The target is a four helix bundle protein from Gemmatimonadota.

Target sequence: MLPPVAPYERLAAWRLSYRLVLGVYDATDDFPKHELYGLTSQARRAAFSVVANIAEGSAKRGGPEFRRYLDVALGSITELEVALLLARDRRYLTVESWTALERLRNHAGAVLWRLYQAISRHGHQKP

Starting nanobody binder, numbered sequentially along its chain: EVQLVESGGGLVQPGGSLRLSCVGSGRLSDILYNGWYRQAPGQEPEFLARINFVGKTHYADSVKGRFTISRDLAKSTVYLQMDYLKPEDTAVYYCNAIGLFTDDEAWGQGTQVTVSS

This is the structural model for those sequences.
Amino acid sequence: MLPPVAPYERLAAWRLSYRLVLGVYDATDDFPKHELYGLTSQARRAAFSVVANIAEGSAKRGGPEFRRYLDVALGSITELEVALLLARDRRYLTVESWTALERLRNHAGAVLWRLYQAISRHGHQKP
Amino acid sequence: EVQLVESGGGLVQPGGSLRLSCVGSGRLSDILYNGWYRQAPGQEPEFLARINFVGKTHYADSVKGRFTISRDLAKSTVYLQMDYLKPEDTAVYYCNAIGLFTDDEAWGQGTQVTVSS
């Protein structure tokens, strides 16, 4: 018997953000070692913050609390954007790799924004 | 939407080399991983190699040093170069792809590799 899926796994925003975390870990794996506690850590932390806040917010009672966590996740999407821009400009990522990851980040952010709007529009939401 | 077609299999003598190709169809999903697997009759599928979207590779210990995965992004093609082939490498070889935007897997139909005198 397979275990049941966690409630947050049903959210497209969470699933895309989890894909984004995987992509960021892969993209940063070969960054210079002197970045291990710098840009590598910052990018990974921002990406993980997105998926963690969606999951944690979905476990809270009521839409206002869920929205608070989603707002943090949206901020982390933007923090990740800056980290990836720097990685491109430092030449840690090829233009092709950066473009692929940016498309994923942008898509995850768009779906997250729609989730945020959906919670705001209804005024009440159970995760 | 994503279809994968393997080619390049065939009969080869022990010690020989073969290059497999895996061509993706359509415009493309963005791909997080491309991989190669093989399955001999009556056995579980065996992982061989993968390459991620930034080009980093990983190999099973059983083929490290003999097999090389590579790709050509312009042709949407992933390759498996197989050198120093042994009779134990006889199997059907499959490529797969895991999308960057979803965790859905696409698999090719397989190509037979036979290593025999």

All structures and binding effects here are computed rather than measured, and may be mistaken.

## Design 1: Ile98Tyr

What does Ile98Tyr do in the binder's CDR3 loop?

Result: Predicted affinity is about level with the start, which remains the parent. Ile98 only grazes target Arg19, while Tyr98 rests against it and hydrogen-bonds to it. Elsewhere, salt bridges form and hydrogen bonds disappear, so gains and losses may cancel.

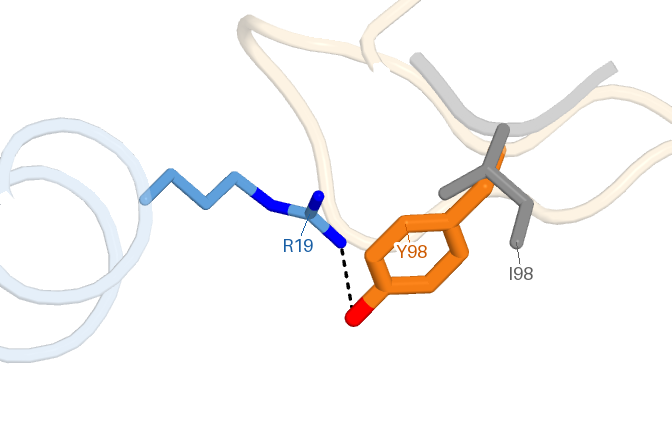
Ile98Tyr beside target Arg19, with the old side chain gray, the new orange and the target blue. In every panel, a dashed line is a polar contact in that particular model; the discussion ignores those that don't recur across predictions.

## Design 2: Tyr33Ala and Phe53Val

What if Tyr33Ala in CDR1 and Phe53Val in CDR2 remove two rings?

Result: The design greatly underperforms in silico. In the parent, Tyr33 hydrogen-bonds to target Asp26, and Phe53 covers target Gly23 and Leu101. The variant cannot be placed reliably, and neither replacement can be blamed alone.

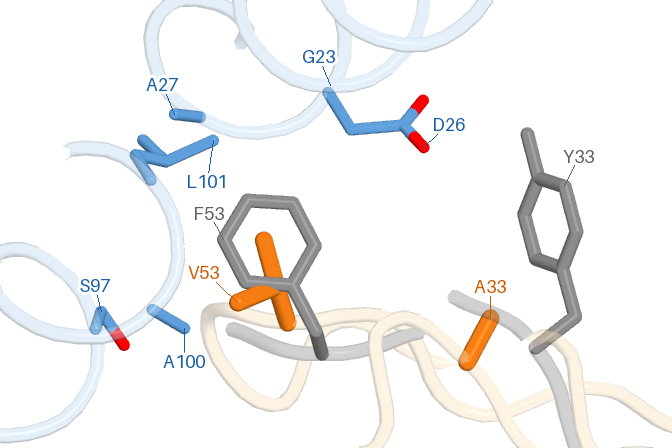
Tyr33Ala and Phe53Val near target Gly23, Asp26 and Leu101.

## Design 3: Ile31Leu

Does Ile31Leu in CDR1 matter?

Result: Expected affinity is essentially unchanged, and the parent stays. Neither side chain keeps a lasting contact with the target.

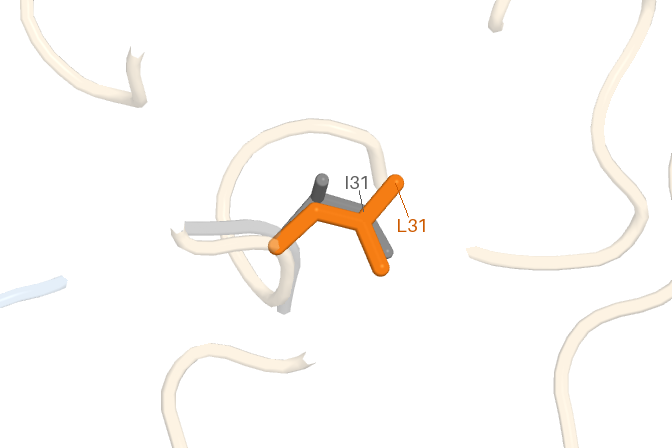
Ile31Leu, with no target residue near enough to draw.

## Design 4: Leu100Tyr

How does Leu100Tyr fare in CDR3?

Result: It is expected to reduce affinity sharply. Leu100 lies against target Ala100 and Leu104 and makes a backbone hydrogen bond to target Arg19. With tyrosine, no dependable binding arrangement emerges, perhaps because the larger, polar-tipped ring suits this nonpolar patch poorly.

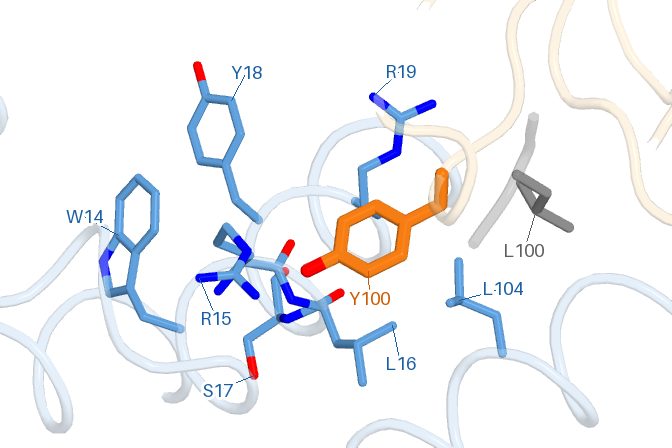
Leu100Tyr laid onto the parent's pose, near target Arg19 and Leu104.

## Design 5: Lys56Gly

What follows when Lys56Gly removes a CDR2 side chain?

Result: The design matches the parent in silico and is not kept. Salt bridges to target Asp29 and Asp30 vanish. Possibly in compensation, binder Phe53 reaches target Ala100, and binder Asp103 pairs with target Arg19.

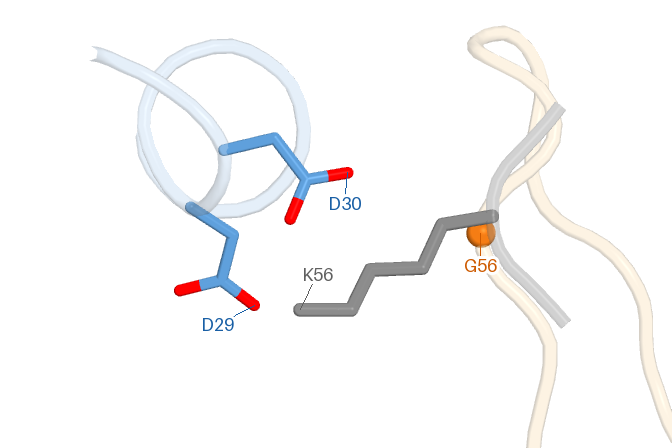
Lys56Gly opposite target Asp29 and Asp30.

## Design 6: Ser29Glu and Tyr33Gln

What do Ser29Glu and Tyr33Gln do together in CDR1?

Result: The design outperforms the start in silico and becomes the parent. Glu29 makes a backbone hydrogen bond to target Arg103 that serine lacks, while Gln33 gives up tyrosine's bond to target Asp26. Binder Phe53 gains target Ala100 and Leu104, and binder Val54 bonds to target Ser97, though binder Leu32 and Lys56 lose contacts. Credit cannot be divided between the replacements.

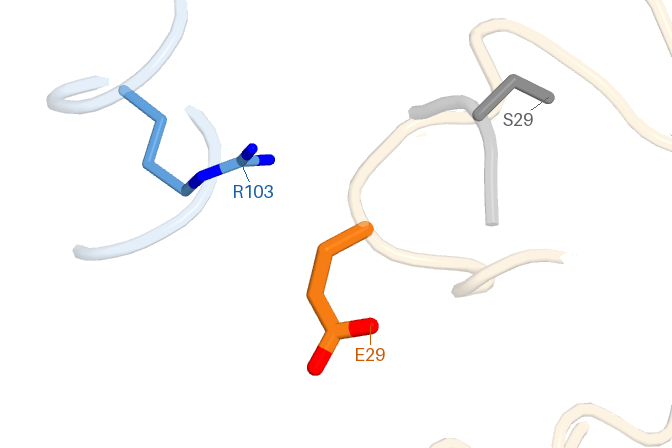
Ser29Glu beside target Arg103, with the old binder laid onto the new pose.

## Design 7: Lys56Gln and Asp103Leu

What if Lys56Gln in CDR2 and Asp103Leu in CDR3 remove two charges?

Result: A large reduction in affinity is expected. Gln56 trades a salt bridge with target Asp29 for a hydrogen bond to target Asp30. Leu103 touches target Ala12, Arg15 and Leu16 but cannot keep aspartate's salt bridges to target Arg15 and Arg19. The lost charge pairs may outweigh the new packing.

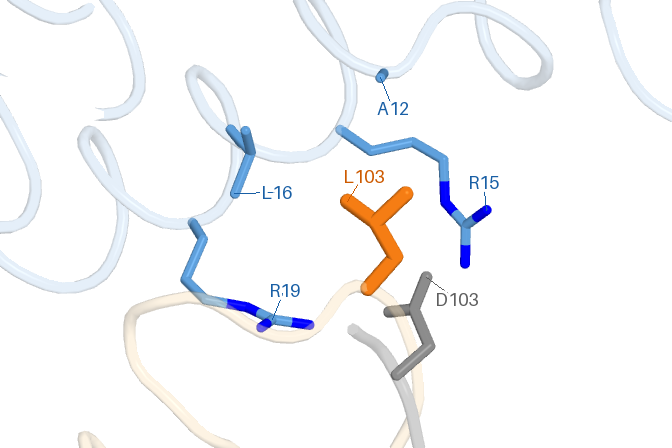
Asp103Leu among target Ala12, Arg15, Leu16 and Arg19.

## Design 8: Asp30Leu and Asn52Asp

How does the binder respond to Asp30Leu in CDR1 with Asn52Asp in CDR2?

Result: It underperforms badly in silico, and its placement becomes uncertain. Leucine cannot form the parent's salt bridge to target Arg103, and Asp52 would bring negative charge to target Asp26, where asparagine makes a hydrogen bond. Either could be responsible.

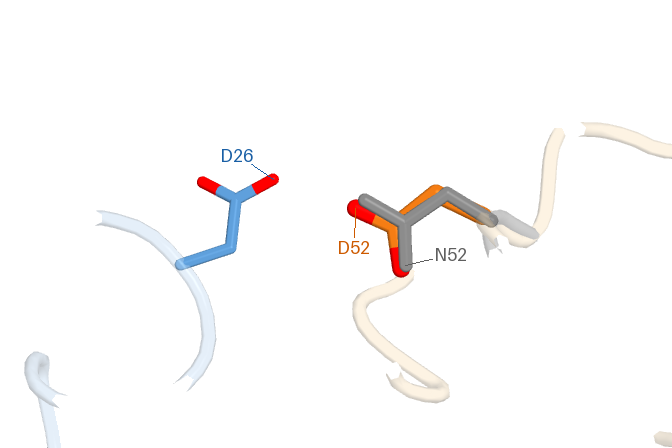
Asn52Asp laid onto the parent's pose, beside target Asp26.

## Design 9: Leu32Tyr and Val54Thr

What comes of adding hydroxyls through Leu32Tyr in CDR1 and Val54Thr in CDR2?

Result: The pair is expected to reduce affinity. Tyr32 keeps leucine's contact with target Arg19 and adds a hydrogen bond to its backbone. Thr54 retains target Ala27 but loses target Leu101 and Ser97, a plausible cost that is not tested separately.

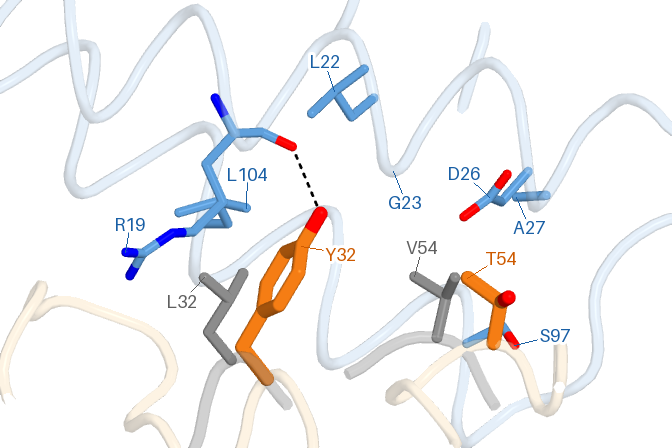
Leu32Tyr and Val54Thr near target Arg19, Ala27 and Ser97.

## Design 10: Asp103Pro

What is the effect of Asp103Pro in CDR3?

Result: In silico, the design underperforms by a wide margin. Salt bridges to target Arg15 and Arg19 give way to a faint contact with the latter, and binder Phe53 and Val54 also lose contacts. The missing charge probably matters, though proline's rigidity may contribute.

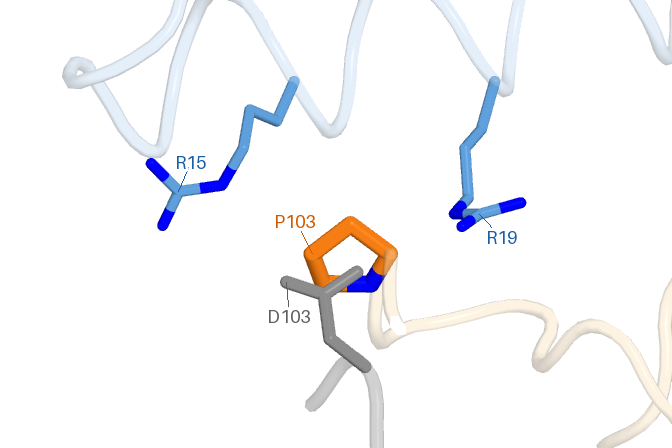
Asp103Pro facing target Arg15 and Arg19.

## Design 11: Lys56Arg and Phe101Leu

How do Lys56Arg in CDR2 and Phe101Leu in CDR3 perform together?

Result: They are expected to reduce affinity greatly. Arg56 keeps the salt bridge to target Asp29 and adds one to target Asp30, while Leu101 meets target Leu104 and His107 as phenylalanine does. These contacts do not explain the drop.

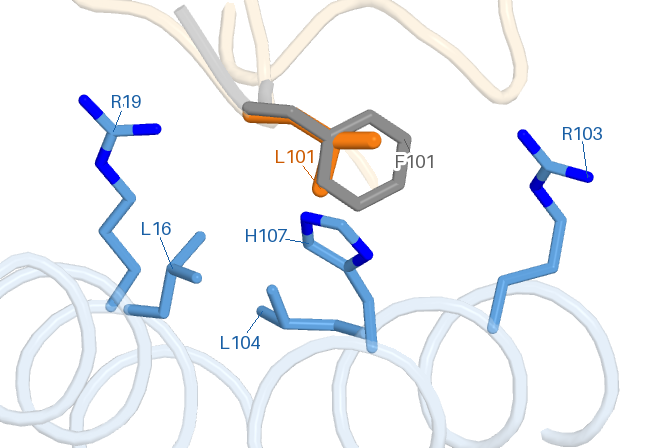
Phe101Leu near target Arg103, Leu104 and His107.

## Design 12: Lys56Asn

What does Lys56Asn do on its own?

Result: This design underperforms the parent in silico. Asn56 hydrogen-bonds to target Asp30 instead of forming a salt bridge with target Asp29, and binder Phe53 and Val54 lose packing. Since glycine is tolerated here in the starting design, that wider shift may matter more than the charge.

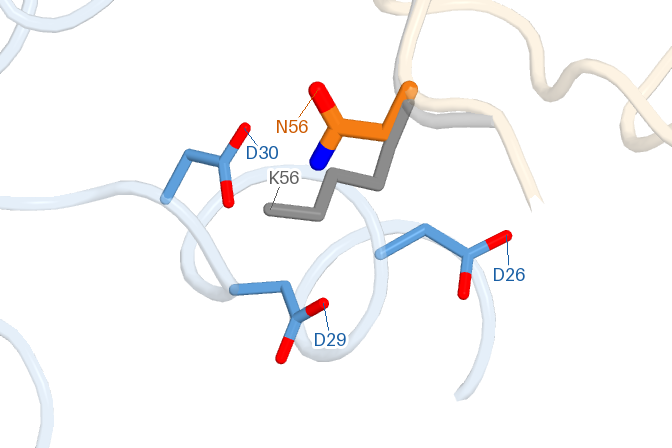
Lys56Asn near target Asp26, Asp29 and Asp30, with the old binder laid onto the new pose.

## Design 13: Asn52Arg

What happens when Asn52Arg adds positive charge to CDR2?

Result: The replacement is expected to enhance affinity and is carried forward. A hydrogen bond to target Asp26 becomes a salt bridge, and binder Lys56 regains its bridge to target Asp30. Arginine likely complements this acidic stretch.

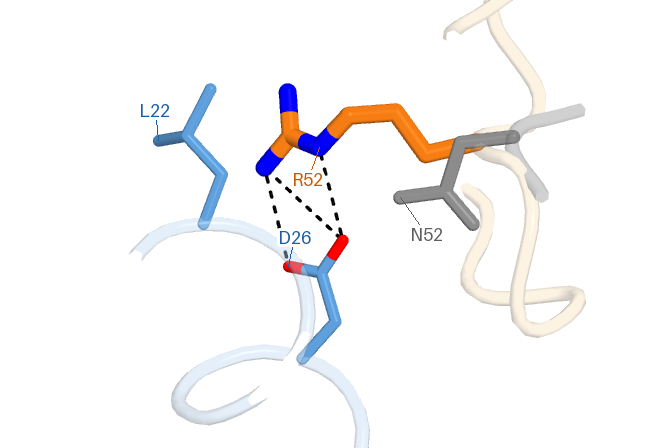
Asn52Arg beside target Leu22 and Asp26.

## Design 14: Leu32Phe

How does Leu32Phe in CDR1 compare?

Result: It outperforms in silico, giving a new parent. Leucine contacts target Arg19, whereas phenylalanine spans target Arg19 and Leu22. The broader ring probably buries more nonpolar surface along this helix.

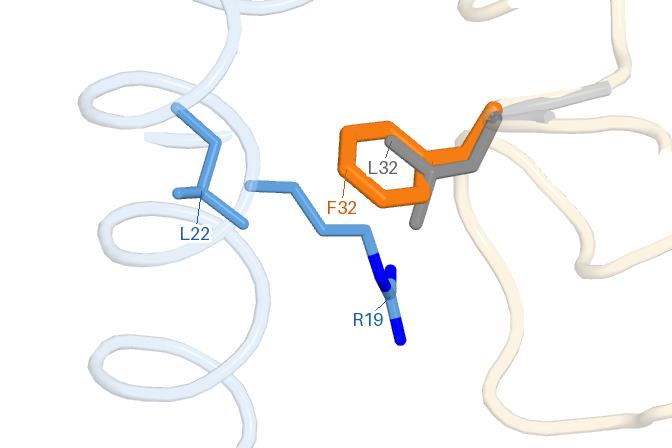
Leu32Phe against target Arg19 and Leu22.

## Design 15: Thr102Ile

Does Thr102Ile in CDR3 make a difference?

Result: Predicted affinity holds steady, and the parent stays. The position loses its backbone hydrogen bond to target Arg19, but neighbouring binder Phe101 picks one up.

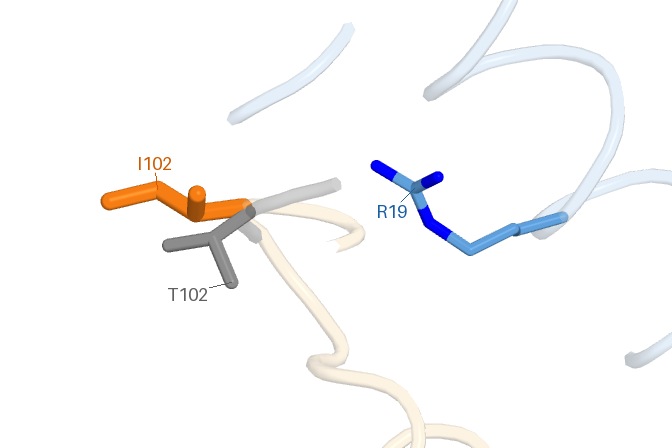
Thr102Ile next to target Arg19.

## Design 16: Phe32Tyr and Phe53Val

What about Phe32Tyr in CDR1 combined with Phe53Val in CDR2?

Result: The combination strongly underperforms in silico. Tyr32 loses target Leu22. Phe53 covers target Gly23, Ala100, Leu101 and Leu104, of which valine reaches only Ala100. Together with design 2, this suggests the ring at 53 matters, although Phe53Val is never tested alone.

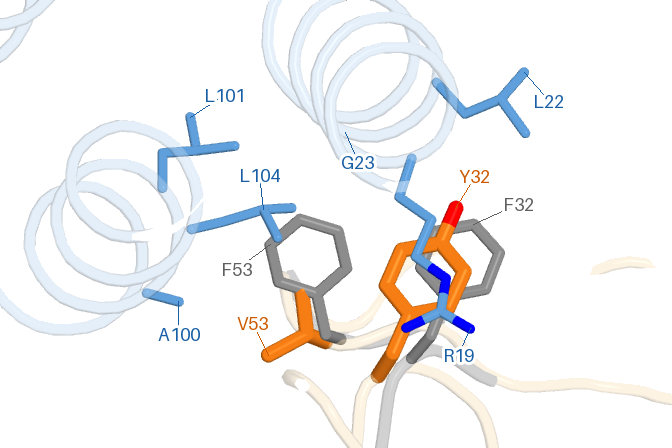
Phe32Tyr and Phe53Val near target Leu22, Gly23, Ala100, Leu101 and Leu104.

## Design 17: Leu100Tyr

How does Leu100Tyr fare in the current parent?

Result: Again, a steep reduction in affinity is expected. Tyr100 keeps leucine's contacts with target Arg19 and Leu104 and even hydrogen-bonds to the backbone of target Ala100. These local contacts leave the loss unexplained, though elsewhere binder Lys56 and Phe101 lose interactions.

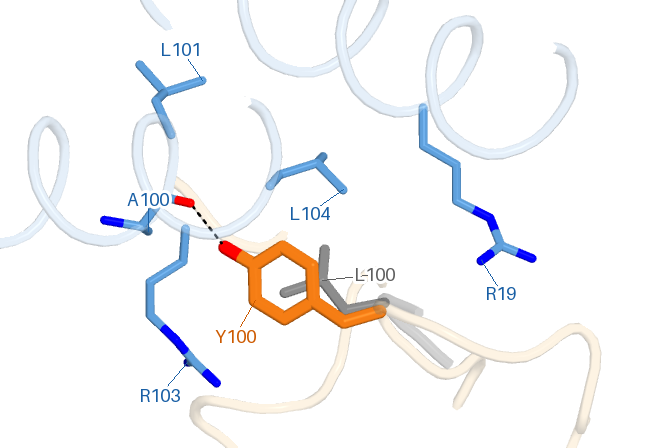
Leu100Tyr among target Arg19, Ala100 and Leu104.

## Design 18: Thr102Asp

What if Thr102Asp adds negative charge to CDR3?

Result: The design roughly ties with the parent in silico and is not kept. Aspartate loses threonine's backbone hydrogen bond to target Arg19 and only brushes that residue, forming no salt bridge. That hydrogen bond appears dispensable.

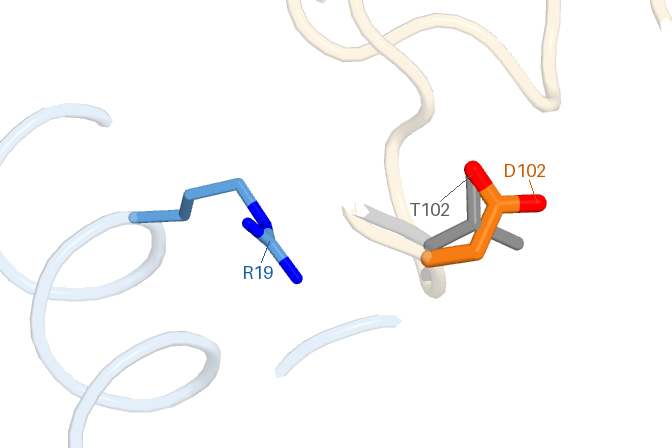
Thr102Asp next to target Arg19.

## What the predictions favor

The best overall is design 14, which carries Ser29Glu, Leu32Phe, Tyr33Gln and Asn52Arg and far outperforms the start in silico.

Final sequence: EVQLVESGGGLVQPGGSLRLSCVGSGRLEDIFQNGWYRQAPGQEPEFLARIRFVGKTHYADSVKGRFTISRDLAKSTVYLQMDYLKPEDTAVYYCNAIGLFTDDEAWGQGTQVTVSS

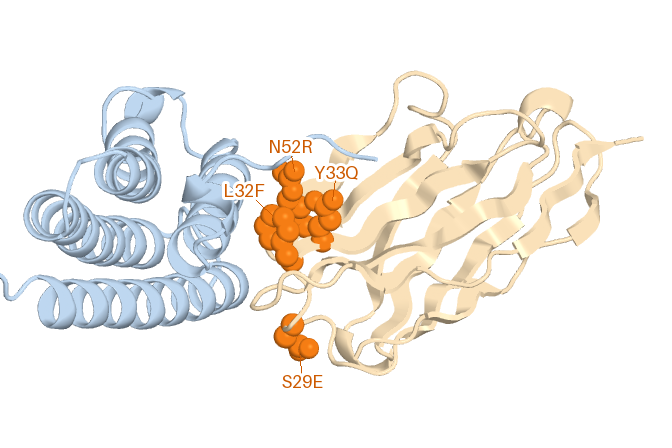
The final complex, with the target pale blue, the binder pale orange and side chains that differ from the start as orange spheres.

The predictions favor a nonpolar core on the binder: Phe32 against target Arg19 and Leu22, Phe53 and Val54 across the surface around target Gly23 and Leu101, and Leu100 and Phe101 around target Leu104. They also favor matching charges around that core, with binder Arg52 at target Asp26 and binder Asp103 at target Arg15 and Arg19. Binder Asp30 pairs with target Arg103, and binder Lys56 with target Asp29 and Asp30, though the evidence for needing these is less clear.

Binder positions 31, 98 and 102 tolerate the replacements tried, without predicted gain. The predictions argue against Leu100Tyr, Asp103Pro and Lys56Asn. From paired replacements only, they also suggest avoiding smaller side chains at binder positions 53 and 101, hydroxyls at 32 and 54, and an acid facing target Asp26.